Researcher: The target is the RNA-binding protein KhpA: MSRYFDTVNFLVENLVEDKSSFHLESNEKGKSIFIKIIVDETNMGKLIGKNGRIITSIRTLISSIAKKENKIVKIEIKKAG
The starting design is an antibody Fv: VH: EVQLQQSGAELVKPGASVKLSCTASGFTFTKIIMHWVKQRPEKGLEWIGRIVVRSGNTKYDPKFQDKATITADTSSNTAYLQLSSLTSEDTAVYYCAGRALFERAYWGQGTTLTVSS VL: DIQMTQSPASLSASVGETVTITCRASGNIFEVLAWYQQKQGKSPQLLVYNADELADGVPSRFSGSGSGTQYSLKINSLQPEDFGSYYCQHDLDTPYTFGGGTKLEIK

In silico complex, binder last:
Amino acid sequence: MSRYFDTVNFLVENLVEDKSSFHLESNEKGKSIFIKIIVDETNMGKLIGKNGRIITSIRTLISSIAKKENKIVKIEIKKAG
Amino acid sequence: EVQLQQSGAELVKPGASVKLSCTASGFTFTKIIMHWVKQRPEKGLEWIGRIVVRSGNTKYDPKFQDKATITADTSSNTAYLQLSSLTSEDTAVYYCAGRALFERAYWGQGTTLTVSS
Amino acid sequence: DIQMTQSPASLSASVGETVTITCRASGNIFEVLAWYQQKQGKSPQLLVYNADELADGVPSRFSGSGSGTQYSLKINSLQPEDFGSYYCQHDLDTPYTFGGGTKLEIK
């Protein structure tokens, strides 16, 4: 598990109501790391946040860490099913 | 086999209340989020609200806040939609739709409610 | 609360044609959008979720697209079984409002 995956997982599990209500998938190609957060409908709005503020904050934090390591991390949030 | 089975058609008078049911089989009912949807021919589909079965937490469209009450009974695997102070505007088909996380969504067959003097 | 504006309200097309139905959201819904098909006398059926992901069993002639506030459902090579009504719905946060619907009639 990448440190980026572990960090995103920690943030999401502390933002959602129930740890069983989300799932992360990760893929790495070269210096690009793709993280997909799959959540149920009750958590979609929480993770996006009003006007996207929560997801933007998560992306900003992860991008800052990734830049120091010459990595690019892309984060998507998708609704389950 | 996963199935949502709704109660039969209702004919009721204005001013009354009605309680429609939606029984789930083939799910773990406590993992379901159950939605209710209203359909009148010329108004299309309208989302009424939903219940998270495991917690009992409900959310409604403001248009239905004073009209609808959604409940669930885990002992019978049944969700309910109660409609109060019925008027002709409540004449419609009502659907339940539900899913558990990581499973496909399922729709009930619909219940026709007719409010007539 | 987010409102969905769907167009056109009705559409006539011949078998084999390609049609496009659109939905506009009153605010950003971050691609959290579903499309439903409802055939006469039947319950709605999910076609697309997350704006562009086909539900299981949906033919590949259906495709969804869009981002932000603008979304589309495209049906390539229209078949007789495709007639009926189509609805978009955002799933971002409650209330999960539907578009007004599009009735697709085969000429």
């Amino acid at each position: 598990m990448s440190r980026y995956f572990d960090t995103v997982n920690f943030l999401v599990e502390n933002l959602v109501e129930d740890k069983s209500s989300f799932h992360l998938e990760s893929n790495e190609k070269g210096k690009s790391i793709f993280i997909k957060i799959i959540v149920d409908e009750t958590n979609m709005g929480k993770l996006i946040g009003k006007n996207g503020r929560i997801i933007t904050s998560i992306r900003t934090l992860i991008s800052s860490i990734a830049k120091k390591e010459n990595k690019i991390v892309k984060i998507e949030i998708k609704k389950a099913g | 086999e996963v199935q949502l089975q709704q109660s039969g058609a209702e004919l009721v008078k204005p001013g009354a209340s009605v309680k429609l049911s939606c029984t789930a089989s083939g799910f773990t009912f406590t993992k379901i989020i159950m939605h209710w949807v209203k359909q009148r021919p010329e108004k299309g589909l309208e989302w009424i609200g939903r219940i998270v079965v495991r917690s009992g937490n409900t959310k409604y469209d403001p248009k239905f806040q004073d009209k609808a009450t959604i409940t669930a009974d885990t002992s019978s695997n049944t969700a309910y939609l109660q409609l109060s102070s019925l008027t002709s505007e409540d004449t419609a088909v009502y659907y339940c739709a539900g899913r558990a996380l990581f499973e496909r969504a399922y729709w009930g067959q619909g219940t026709t409610l007719t409010v007539s003097s | 609360d987010i409102q969905m504006t769907q167009s056109p309200a009705s559409l006539s097309a011949s078998v084999g044609e390609t049609v496009t139905i659109t939905c506009r959201a009153s605010g950003n819904i971050f691609e959290v959008l579903a499309w439903y098909q409802q055939k006469q006398g039947k319950s709605p059926q999910l076609l697309v979720y997350n704006a562009d992901e086909l539900a299981d069993g949906v033919p590949s002639r259906f495709s969804g697209s869009g981002s932000g506030t603008q979304y589309s459902l495209k049906i390539n090579s229209l078949q007789p079984e495709d007639f009926g009504s189509y609805y978009c719905q955002h799933d971002l946060d409650t209330p999960y409002t539907f578009g007004g619907g599009t009735k697709l009639e085969i000429k």
How does it sit?

Modeller: These structures, like every shift in binding, come from computation rather than measurement. Numbering runs sequentially along the heavy chain (HC), light chain (LC) and target. HC His35 hydrogen-bonds to target Glu41, and HC Phe102 rests against target Phe22, His23, Ile38 and Ala80. The LC covers the target's helical Met44, Gly45 and Ile48, plus Lys78 and Lys79 on a strand. Each variant is compared with the template, the best design so far.

Researcher: What about leucine in place of LC Tyr49, a framework residue lying against target Gly81?

Modeller: That is expected to enhance affinity, and it becomes the template. Leucine keeps Gly81 and also reaches target Lys79, while HC Ile33 picks up target Asp40 and HC Arg99 forms a salt bridge with target Glu41. A smaller side chain may let the surfaces settle closer.

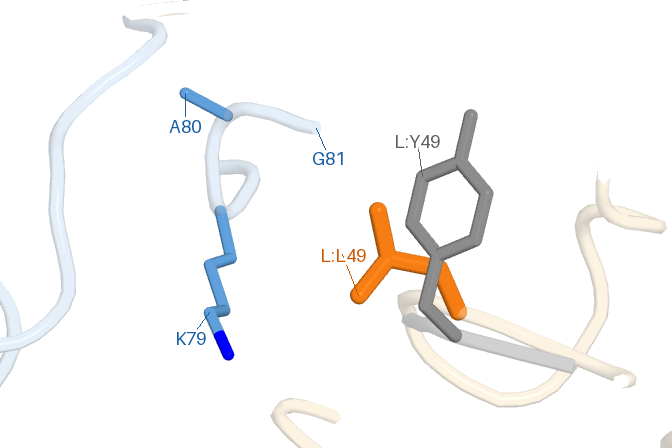
Leucine (orange) in place of LC Tyr49 (gray), with target Lys79, Ala80 and Gly81 (blue). These views use one predicted model apiece and draw its polar contacts as dashes; some don't hold up in repeat predictions, and the text doesn't count them.

Researcher: LC Leu92, in CDR-L3, touches target Ile48 and makes a backbone hydrogen bond with target Gly45. What does glutamine do there?

Modeller: Affinity is expected to stay about the same, so leucine remains. The backbone bond survives and the Ile48 contact goes, while LC Asp93 now meets Gly45.

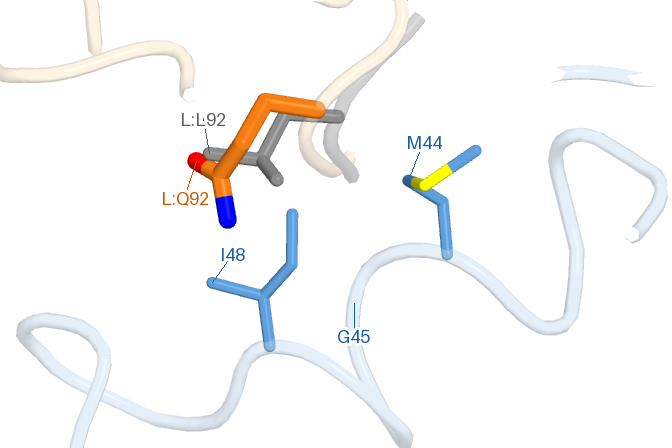
Glutamine in place of LC Leu92, near target Met44, Gly45 and Ile48.

Researcher: And lysine in place of that same Leu92?

Modeller: No appreciable shift in affinity is expected, and the template stands. Lysine preserves both contacts, its long hydrocarbon stem presumably substituting for leucine.

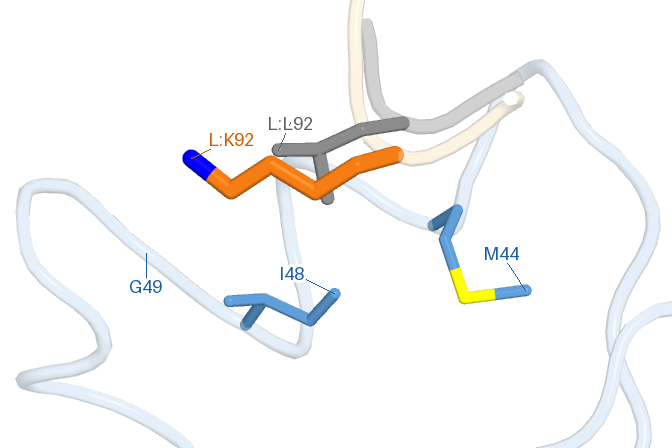
Lysine in place of LC Leu92, near target Met44, Ile48 and Gly49.

Researcher: What about isoleucine in place of LC Leu92?

Modeller: It is expected to leave affinity much as it is, so leucine stays. Both contacts persist, LC Asp93 meets target Gly45, and HC Arg99 no longer sits near the like-charged target Lys79. Position 92 probably contributes mainly through its backbone, which all these residues share.

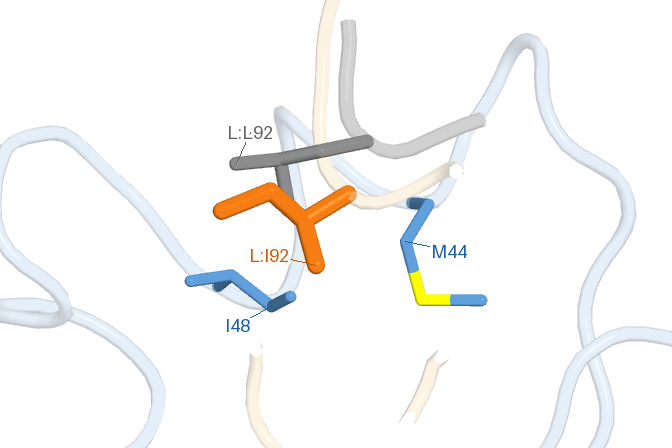
Isoleucine in place of LC Leu92, beside target Met44 and Ile48.

Researcher: Take asparagine in place of HC Ile33, lysine in place of HC Arg99 and isoleucine in place of HC Leu101 together. Ile33, in CDR-H1, touches target Asp40 and Glu41. In CDR-H3, Arg99 pairs with Glu41, bonds to the target's Ala80 backbone and lies near its Lys79, while Leu101 touches target Ser21.

Modeller: The combination is expected to enhance affinity greatly, and all three changes enter the template. Asn33 hydrogen-bonds to Glu41. Lys99 gives up the salt bridge but keeps the Ala80 bond and packs against Lys79. Ile101 touches both Ser21 and Asp40. An amide plausibly suits the Glu41 carboxylate better than a hydrocarbon does, but no single change can take the credit.

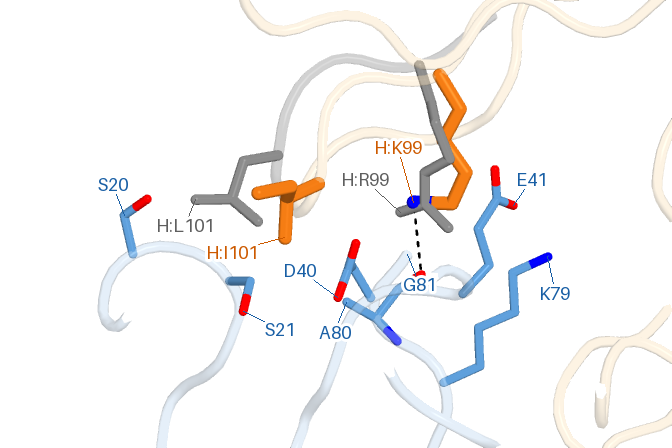
Isoleucine in place of HC Leu101 and lysine in place of HC Arg99, with target Ser21, Asp40, Glu41, Lys79 and Ala80.

Researcher: HC Arg104, in CDR-H3, only grazes target Gly81. How does asparagine fare?

Modeller: Expected affinity is essentially unchanged, and arginine stays. Asparagine is just as peripheral, which probably explains the tolerance, although HC Lys99 gains contact with Gly81.

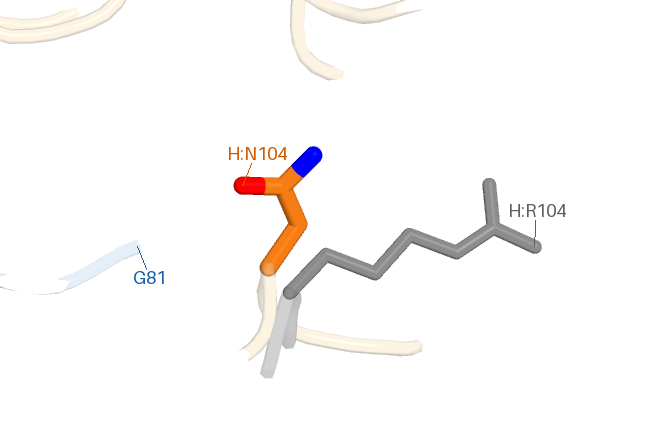
Asparagine in place of HC Arg104, near target Gly81.

Researcher: What about isoleucine in place of HC Thr58, a CDR-H2 residue with no lasting target contact?

Modeller: That change is expected to reduce affinity and is dropped. Isoleucine makes no steady contact either, so the interface offers no explanation.

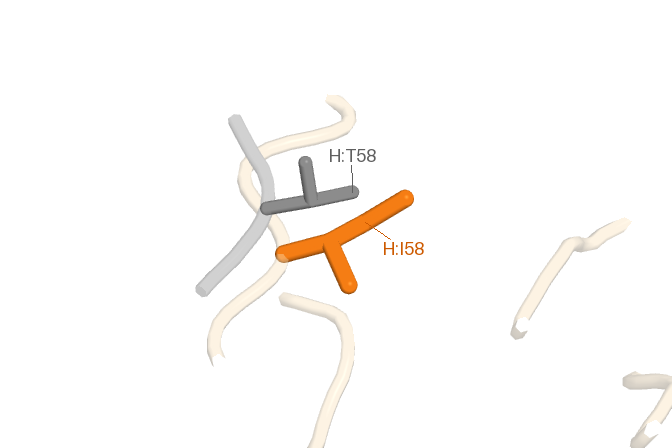
Isoleucine in place of HC Thr58, with no target residue close enough to draw.

Researcher: Consider isoleucine in place of HC Asn33, leucine in place of HC Ile101 and histidine in place of LC Phe30. Asn33 bonds to target Glu41, Ile101 touches target Ser21 and Asp40, and Phe30, in CDR-L1, covers target Ile48 and Gly52.

Modeller: Together they are expected to reduce affinity sharply, so none is kept. Ile33 touches target Asp40, Glu41 and Thr42 but cannot make the hydrogen bond. Leu101 keeps the same partners, His30 loses Gly52, and HC Lys99 leaves target Lys79. The missing bond and the more polar ring could both matter, but their effects cannot be separated.

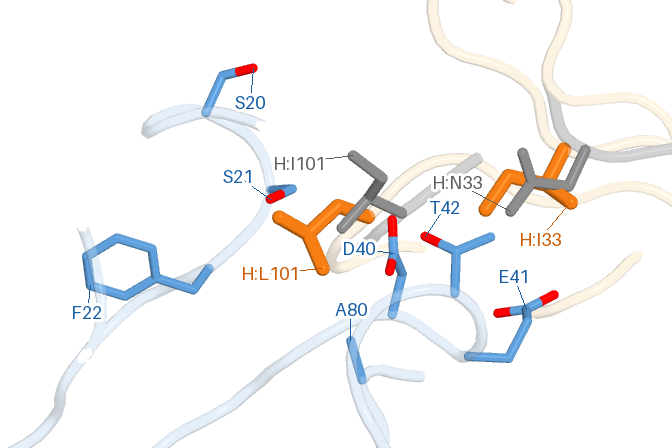
Leucine in place of HC Ile101 and isoleucine in place of HC Asn33, with target Ser21, Asp40, Glu41 and Thr42.

Researcher: LC Glu53, in CDR-L2, forms a salt bridge with target Lys78. What happens with aspartate in its place?

Modeller: The shorter acid is expected to reduce affinity, so glutamate stays. The bridge survives, and LC Asp52 forms another to Lys78, so the contacts do not account for the loss.

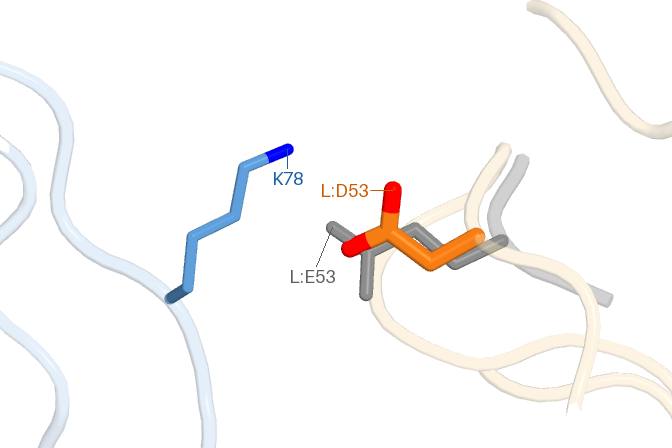
Aspartate in place of LC Glu53, beside target Lys78.

Researcher: And glycine in place of LC Asp91, which packs against target Lys79 from CDR-L3 and forms a salt bridge with it?

Modeller: Glycine is expected to enhance affinity and joins the template. It merely brushes target Met44, but LC Val32 now reaches Lys79, and HC Lys99 shifts from Lys79 to target Glu41. The freed space may help these neighbours fit. Burying charges also costs them their water, so a salt bridge need not be a net gain.

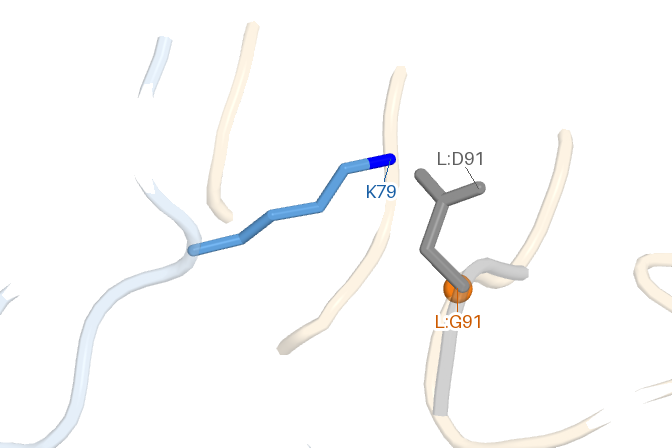
Glycine in place of LC Asp91, beside target Lys79.

Researcher: What about threonine in place of LC Leu49, which in this template touches target Gly81?

Modeller: Affinity is expected to hold roughly level, and leucine is retained. Threonine only skims target Lys79 and Gly81, and HC Lys99 loses target Glu41. Avoiding tyrosine's bulk may matter more here than close packing.

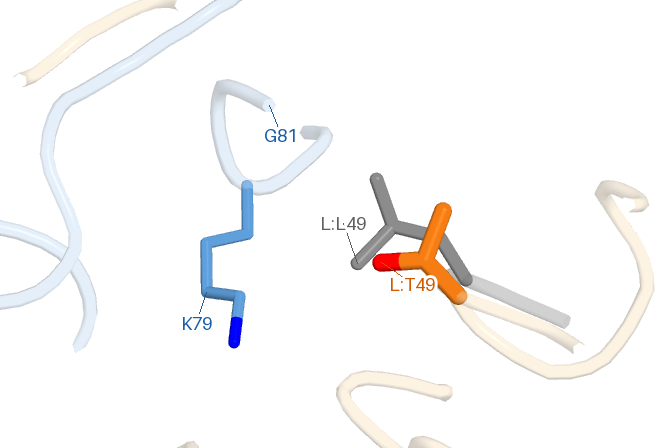
Threonine in place of LC Leu49, near target Lys79 and Gly81.

Researcher: With Gly91 present, how does aspartate in place of LC Glu53 fare? The glutamate still pairs with target Lys78.

Modeller: Here it is expected to make little difference to affinity, and glutamate remains. LC Asp53 and Asp52 both bridge to Lys78, as before. The earlier predicted penalty may depend on the surroundings, though the contacts do not show how.

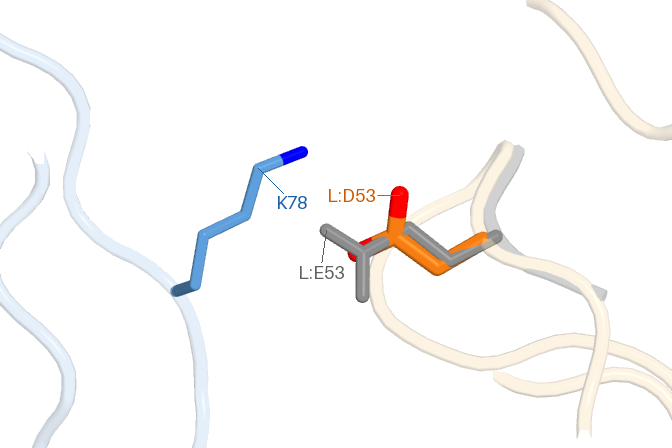
Aspartate in place of LC Glu53, with target Lys78.

Researcher: LC Val32, in CDR-L1, lies against target Met44 and Lys79. What does glycine do in its place?

Modeller: It is expected to reduce affinity, so valine stays. Glycine hardly reaches Met44 and loses Lys79, and the bridge from LC Glu53 to target Lys78 disappears. Valine probably fills a nonpolar gap between the methionine and the lysine's stem.

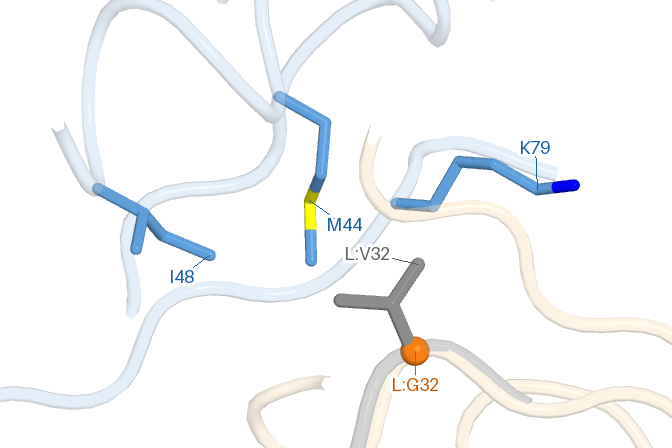
Glycine in place of LC Val32, with target Met44, Ile48 and Lys79.

Researcher: And leucine in place of LC Gly91, which has only a glancing contact with target Met44?

Modeller: Filling that space is expected to reduce affinity, and glycine is kept. Leucine packs against target Lys79, but HC Lys99 loses target Glu41 and ends up near Lys79's positive charge. Since both aspartate and leucine trail glycine in the predictions, room seems to be what this spot needs.

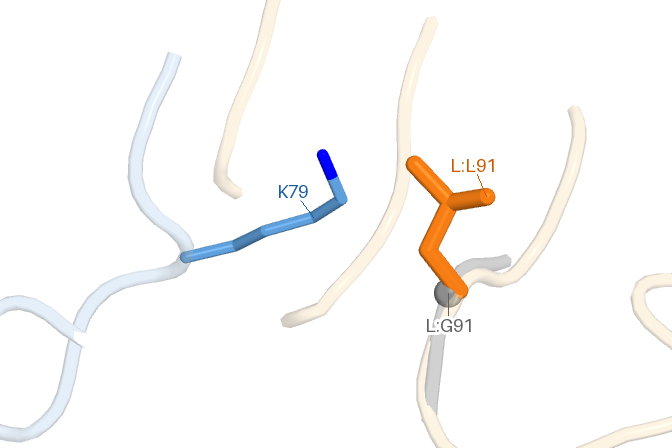
Leucine in place of LC Gly91, beside target Lys79.

Researcher: What about isoleucine in place of HC Asn33, leucine in place of HC Ile101 and tyrosine in place of LC Leu49? Those residues currently bond to target Glu41, touch target Ser21 and Asp40, and touch target Gly81, respectively.

Modeller: This variant is expected to reduce affinity substantially and is set aside. Leu101 and Tyr49 keep those partners, but Ile33 touches Glu41 without a hydrogen bond, and HC Lys99 loses Glu41. Both large predicted losses share the changes at HC 33 and 101, which suggests that pair matters without isolating either.

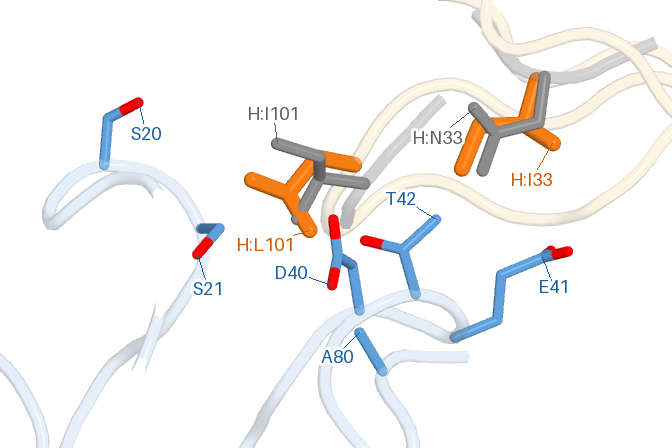
Leucine in place of HC Ile101 and isoleucine in place of HC Asn33, near target Ser21, Asp40, Glu41 and Thr42.

Researcher: Which design comes out best overall?

Modeller: The one carrying HC Asn33, Lys99 and Ile101 with LC Leu49 and Gly91: VH: EVQLQQSGAELVKPGASVKLSCTASGFTFTKINMHWVKQRPEKGLEWIGRIVVRSGNTKYDPKFQDKATITADTSSNTAYLQLSSLTSEDTAVYYCAGKAIFERAYWGQGTTLTVSS VL: DIQMTQSPASLSASVGETVTITCRASGNIFEVLAWYQQKQGKSPQLLVLNADELADGVPSRFSGSGSGTQYSLKINSLQPEDFGSYYCQHGLDTPYTFGGGTKLEIK
Its interface is modelled with confidence, and the changes together are expected to enhance affinity greatly over the start.

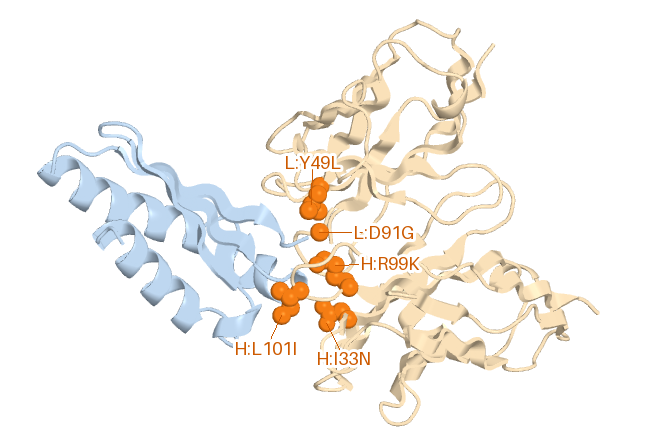
The final complex, with the target pale blue, the binder pale orange and side chains differing from the start as orange spheres.

Researcher: So what does this target want from a binder?

Modeller: The predictions favor hydrogen-bond donors around target Glu41, supplied by HC Asn33 and His35, in combination with HC Lys99 bonding to the target's Ala80 backbone and HC Ile101 against its Ser21 and Asp40. Around target Lys79 they favor a nonpolar side chain at LC 32, glycine at LC 91 and something smaller than tyrosine at LC 49.

The best model also keeps the aromatic HC Phe102 against target Phe22 and Ile38, LC Phe30 against target Ile48, LC Asn50 bonded to the target's Lys79 backbone and the acidic LC Glu53 paired with target Lys78. LC 92 appears tolerant, with its backbone bond to target Gly45 intact throughout. The predictions argue against filling LC 91, emptying LC 32, placing isoleucine at HC 58, or restoring HC Ile33 and Leu101 together.